# A minibinder for a response regulator receiver domain, swap by swap

Our target is a response regulator receiver domain-containing protein from Bacteroidota: MAVFKNVCIVDDDDLFMILTIDIMKDENFAENIYDFDDGKKALSYLKSTDEHNFPEVLFLDINMPMMDGWEFMDVLKEDNLTGKMNIYITSSSIDPIDLKKAEENPFIRGFLTKPLDPEKLKTVLKN

Our starting minibinder has 68 residues: MPKDAAAQMFRELLGLIPRLKKEKALYVLDEMIERYDELARENPEDVDPELRALYEEAKRVRAEVAAQ

A model of the two together, with the target as the first chain:
């Protein structure tokens, strides 16, 4: 039995996306994985999805080229969606400014560096 | 951009290779090689001895995986 029913991943890096999905399947992390390489596509999906299919956990890359993760968070807040998901920020490296922003946002549960390995996924399970 | 960020990512990616099936392992290794080649072209000052050693290991591991 998977730990989560629905999980969403927003990241334009194909390497990270393919690895994350593969590891999540191996760990039986989620029943359904919804992946988007574009923040606008992800937002459109979240706005149109009913409660049964809505993601429990969102992994959000902050370094996307057209809409970065902070802009994405602003839109989620405007659309009243931030309280519906456990949101984790993902990044290729630790930037003190980004880490501080994540720590100061009450809707962000954590900050994870890429790639997501089984140990990092376990930190999501414990919250 | 921190110089050691690429080396850290390479170390973690190489650690994940044994968990991957052949075709996916080759995809990841090819991506590592391409990203190194791009970094070496655009920012050669960011290629330190550790990152180069990880790149050479990635090529060796790629040859081993391809031969399976």
């Amino acid at each position: 039995m998977a730990v989560f029913k629905n999980v969403c991943i927003v990241d334009d890096d194909d390497l990270f996306m393919i690895l994350t999905i593969d590891i999540m399947k191996d760990e039986n992390f989620a029943e359904n994985i919804y992946d988007f390489d574009d923040g606008k596509k992800a937002l459109s999906y979240l706005k149109s999805t009913d409660e049964h299919n809505f993601p429990e956990v969102l992994f959000l890359d902050i370094n996307m080229p057209m809409m970065d993760g902070w802009e994405f968070m602003d839109v989620l807040k405007e659309d009243n969606l931030t309280g519906k998901m456990n949101i984790y920020i993902t990044s290729s490296s630790i930037d003190p400014i980004d880490l501080k922003k994540a720590e100061e946002n009450p809707f962000i549960r954590g900050f994870l560096t890429k790639p997501l390995d089984p140990e990092k996924l376990k930190t999501v399970l414990k919250n | 951009m921190p110089k050691d960020a690429a080396a850290q990512m390479f170390r973690e990616l190489l650690g994940l290779i044994p968990r991957l099936k052949k075709e996916k392992a080759l995809y990841v290794l090819d991506e590592m090689i391409e990203r190194y080649d791009e970094l070496a072209r655009e920012n050669p000052e960011d290629v330190d001895p550790e990152l180069r050693a990880l790149y050479e290991e990635a090529k060796r591991v790629r040859a081993e995986v391809a031969a399976q």

Let's look at the site. The target offers a hydrophobic patch made of L15, F16, I18, L19, I23 and P115, bordered by charged residues such as D13, D22, E27 and K120. The binder covers it with two helices, the first running past target P115 and the second past target L15.

Every structure and every change in binding here is computed, and none has been confirmed by measurement. Each design is made from the best one so far, the parent, and compared with it.

## The second helix at target L15

We begin with E31W. This one we drop, as it is predicted to bind far worse. In the parent, binder E31 rests against target L15; with tryptophan, the binder has no reliable placement. Perhaps a large ring suits this spot poorly, but we have no new contacts to check.

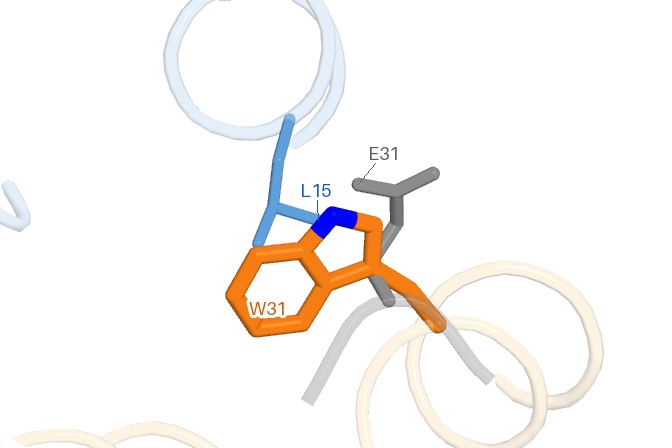
E31W beside target L15, with the old side chain gray, the new one orange and the target's residues blue. Here and below, any dashes link polar atoms that lie close in one sampled model; some don't hold up in repeat predictions, and the text doesn't count them.

Following E31V, the binder is predicted to bind far more weakly. Valine might seem a natural partner for target L15, yet the model cannot settle on a complex. Since a small and a large hydrophobic residue both fail, I suspect that glutamate's charge or flexibility matters.

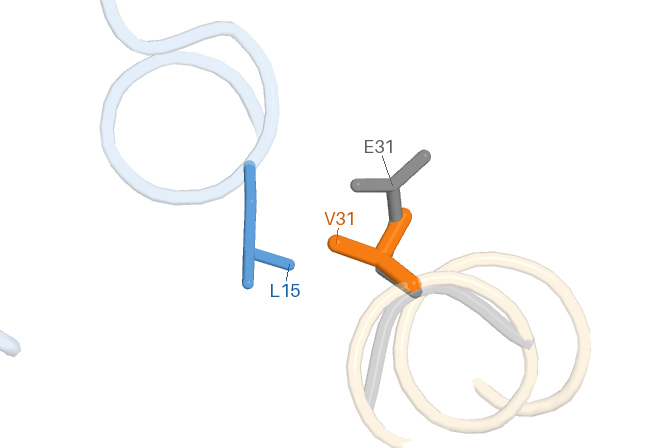
E31V laid onto the parent's pose, next to target L15.

## A loop away from the site

With D48S, binding is expected to increase relative to the parent. Neither aspartate nor serine at this binder loop position keeps a contact with the target, so the contacts don't explain the gain. We carry D48S forward.

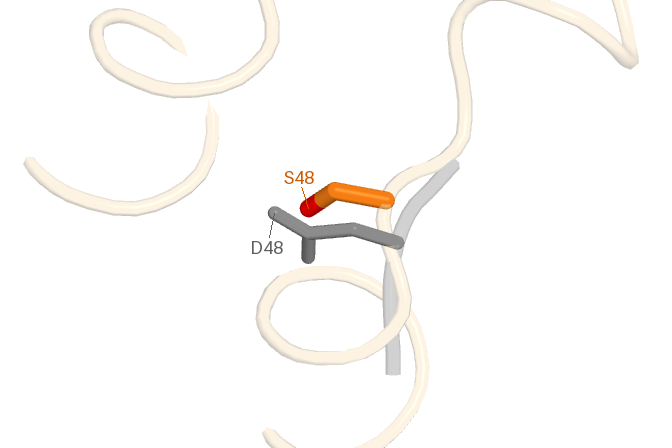
D48S, with no target residue near enough to draw.

## Around target L15, F16 and I18

Next come M9V and E31Y together. Of the parent and this design, the better predicted binder is the parent, by far. Binder M9 had been touching target F16, and binder E31 target L15; now the whole arrangement is uncertain. That fits the earlier swaps at position 31, though we can't divide the blame.

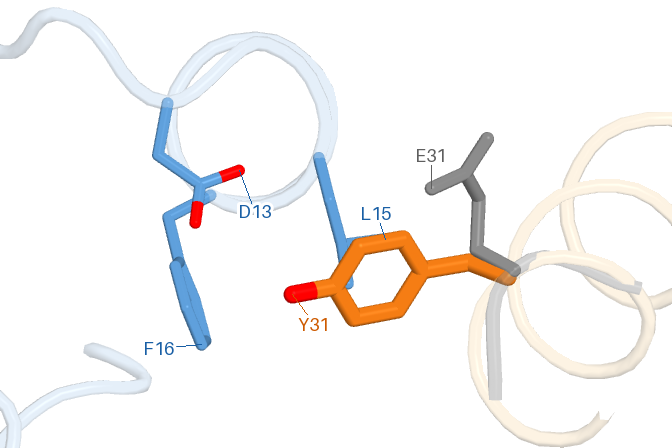
E31Y laid onto the parent's pose, with target D13, L15 and F16.

For P2T with Y27F, the predicted direction of binding is downward. Binder position 2 has no lasting contact before or after, and the ring at 27 still lies against target L15 and I18. Tyrosine's hydroxyl may be useful, or proline may steady its loop; the contacts don't tell us.

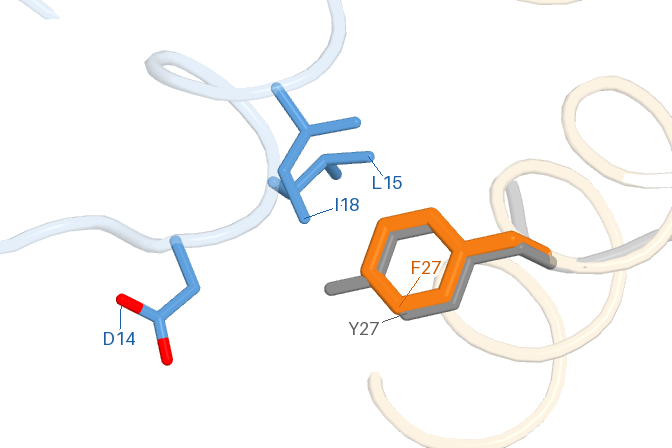
Y27F with target D14, L15 and I18.

Modelled binding with E31K and R35E worsens. Binder K31 still reaches target L15. Binder R35, however, had both touched that leucine and formed a salt bridge with target D13, and glutamate loses both while placing acid near acid. The binder shifts: its Q8 meets target P115 and hydrogen-bonds to D117, while its E12 leaves target P115, D117 and K120 for L19. Repulsion plausibly contributes, but two swaps are in play.

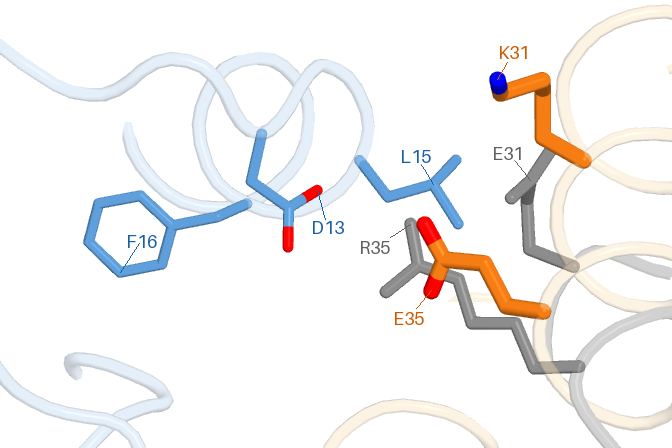
R35E and E31K with target D13, L15 and F16.

The V28L design is one to drop, with far worse predicted binding. Binder V28 sits against target L15, whereas leucine meets target I18 in a shifted pose. Binder E12 and L13 both leave target P115, which binder Q8 picks up, and the salt bridge to target K120 breaks. I infer that there is little room here for an extra carbon.

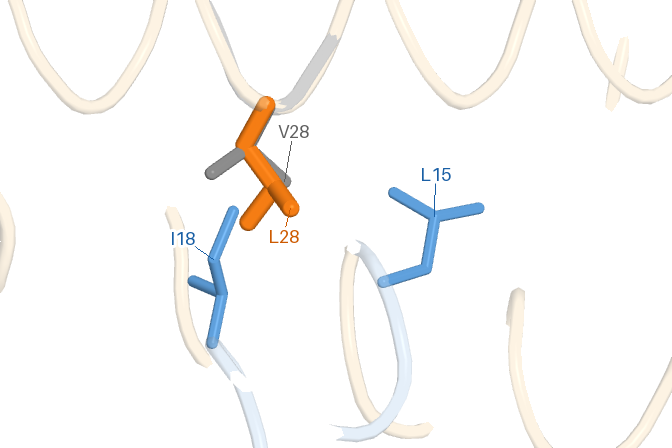
V28L with target L15 and I18, the parent laid onto the new pose.

Following K24Y and E31M, computed binding is much weaker. In the parent, binder K24 touches target I18 and pairs with target D22, while binder E31 touches target L15. The new design gives no trustworthy pose. Position 31 has again lost its charge, but either swap could be responsible.

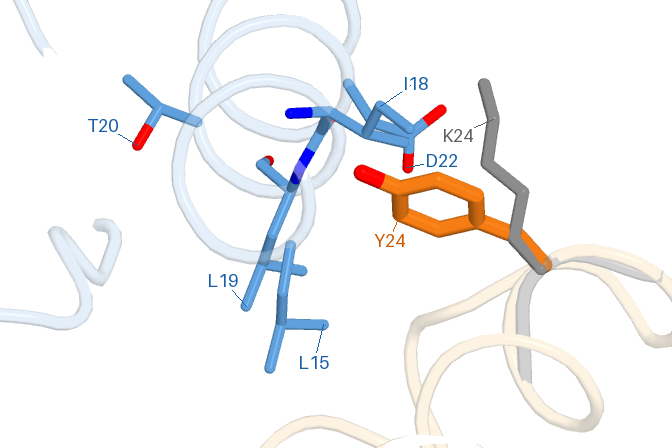
K24Y laid onto the parent's pose, with target L15, I18, L19, T20 and D22.

Once we make Y27W, binding is expected to decrease. Tryptophan keeps tyrosine's contacts with target L15 and I18, but on the other helix, binder L16 loses target L19. The larger ring may alter how the two helices sit on the patch.

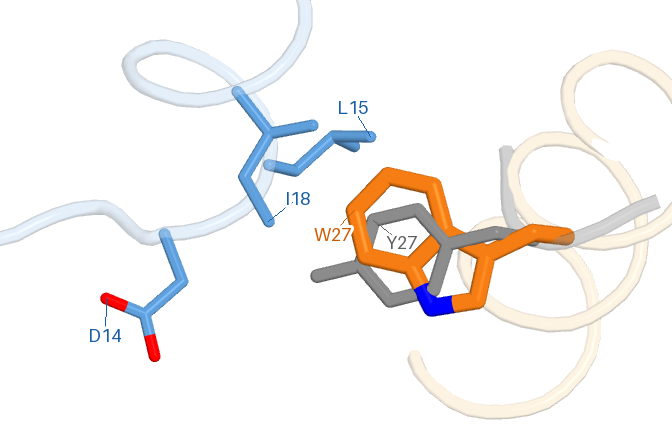
Y27W with target D14, L15 and I18.

## The first helix at target F16

Now take M9Q with E23D. Between this design and the parent, the prediction favors the new design. Binder Q9 lies against target F16 as methionine did, offering similar length with a polar tip. Binder position 23 has no persistent target contact either way. The contacts don't say which swap helps, and both go forward.

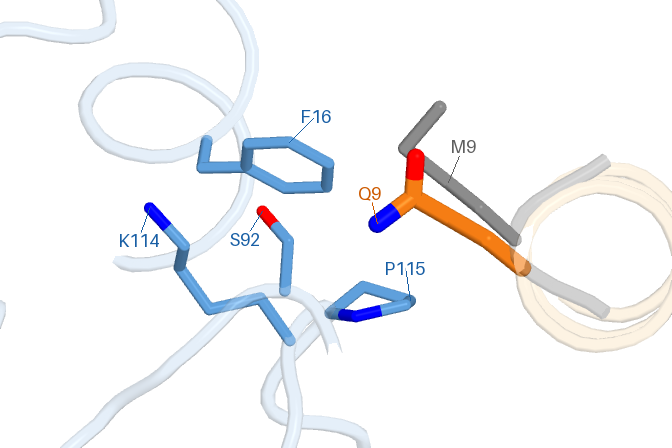
M9Q with target F16, S92, K114 and P115.

## The second helix, from target L15 to D22

For E31K alone, predicted binding heads downward. Lysine keeps the contact with target L15, presumably through its carbon chain, and costs less than tryptophan or valine did. A long, charged side chain seems to preserve the pose, with negative charge preferred, possibly because binder R35 is one turn away.

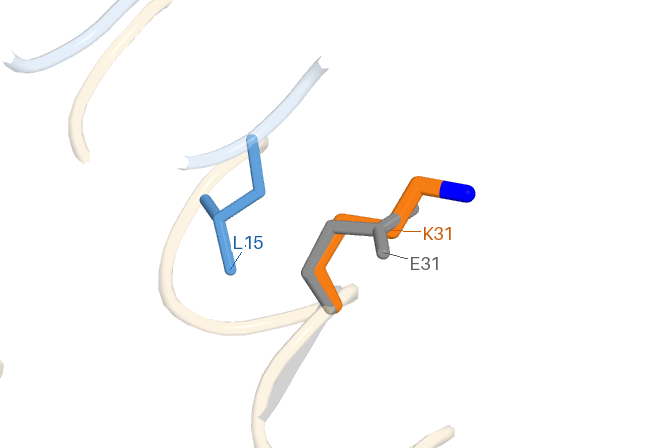
E31K beside target L15.

Predicted binding with K24L improves. Binder K24 had a salt bridge to target D22 and a contact with target I18; leucine simply rests against D22. Those contacts don't explain a gain. Perhaps an exposed salt bridge is worth little here, and leucine favors the helix. K24L joins the parent.

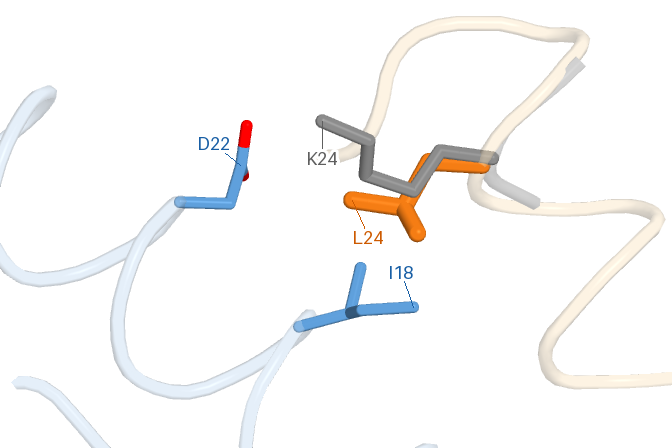
K24L with target I18 and D22.

The V28P design we drop, since it is modelled to bind far worse. Where binder V28 met target L15, we no longer get a dependable complex. Proline lacks the backbone NH that a helix uses for hydrogen bonding, so it may distort this stretch.

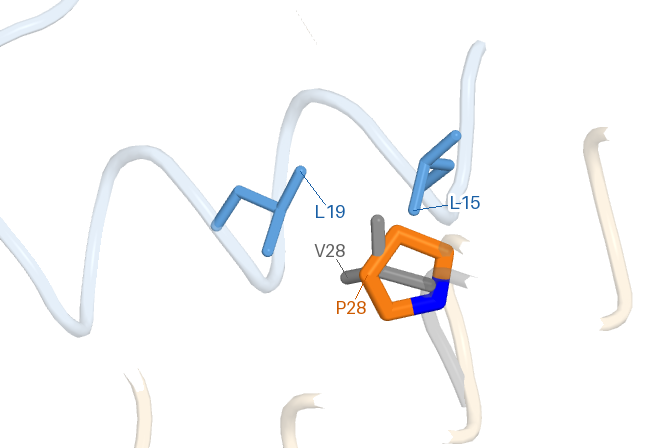
V28P with target L15 and L19.

## Beside the target's loops

Following Q9A, the binder is expected to bind much more weakly. Glutamine reached target F16, but alanine only grazes target K114 and P115, and binder L16 loses target L19 too. Methionine also reached F16, so length looks important at binder position 9.

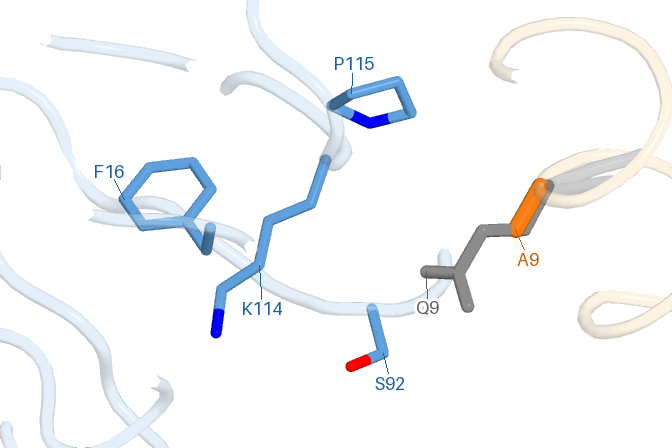
Q9A with target F16, S92, K114 and P115.

With R35N, binding is expected to fall far below the parent's. The short, neutral asparagine keeps neither the salt bridge to target D13 nor the contact with target L15, and binder Q9 comes off target F16. Arginine seems to supply both the charge and the reach.

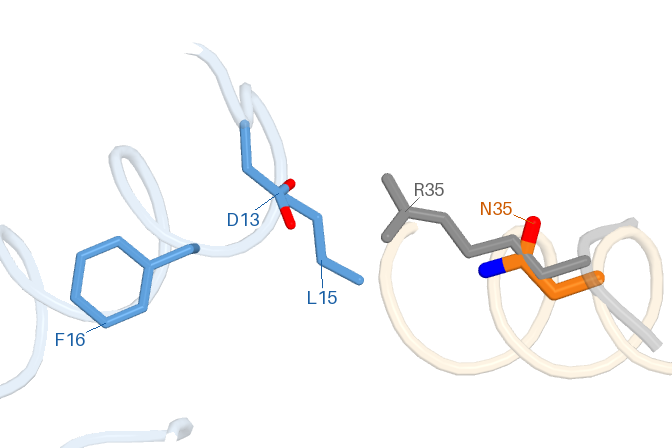
R35N with target D13, L15 and F16.

Between the parent and P2V, neither is the clearly better predicted binder. In this parent, binder P2 touches target I94, and valine doesn't sustain that contact, which suggests it contributes little. The parent stays.

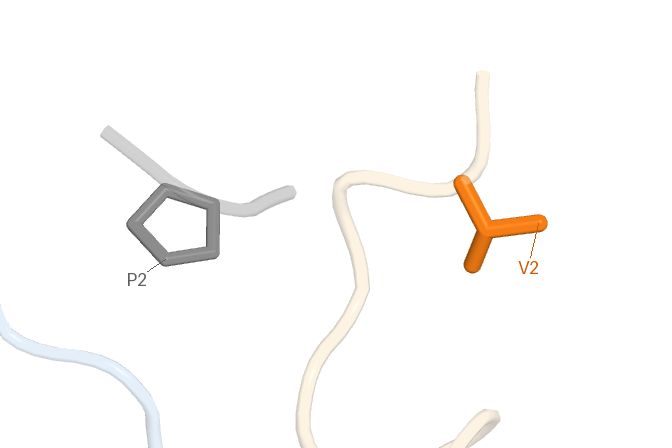
P2V, the parent laid onto the new pose, with no target residue near enough to draw.

## The whole interface

The best design of the series carries M9Q, E23D, K24L and D48S, and is predicted to bind far better than the start, with a confidently modelled interface.

Here is its sequence: MPKDAAAQQFRELLGLIPRLKKDLALYVLDEMIERYDELARENPEDVSPELRALYEEAKRVRAEVAAQ

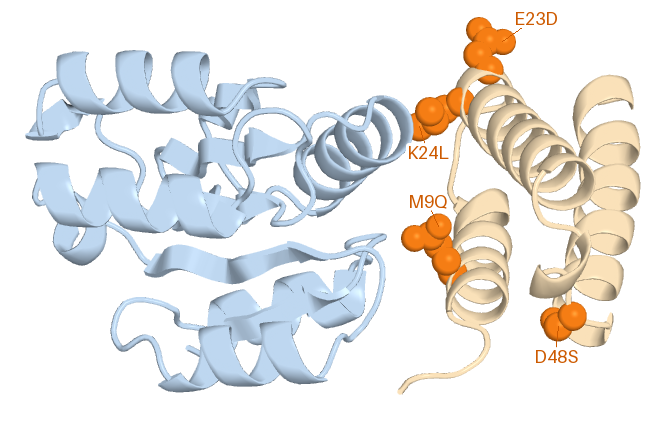
The final complex, with the target pale blue, the binder pale orange and the side chains that differ from the start as orange spheres.

So what does this target want? The predictions favor a second helix that surrounds target L15 with a tyrosine at binder position 27, a compact valine at 28, a glutamate at 31 and an arginine at 35 that also pairs with target D13. At binder position 24, they prefer leucine to lysine.

On the first helix, they favor a side chain at 9 long enough to reach target F16. In the best model, binder L13, L16 and L20 together cover target P115, I23 and L19, while binder E12 pairs with target K120 and binder R19 with target D26 and E27, although those binder positions go untested here.

And they advise against hydrophobic residues or lysine at binder position 31, leucine or proline at 28, tryptophan at 27, alanine at 9, and giving up the arginine at 35.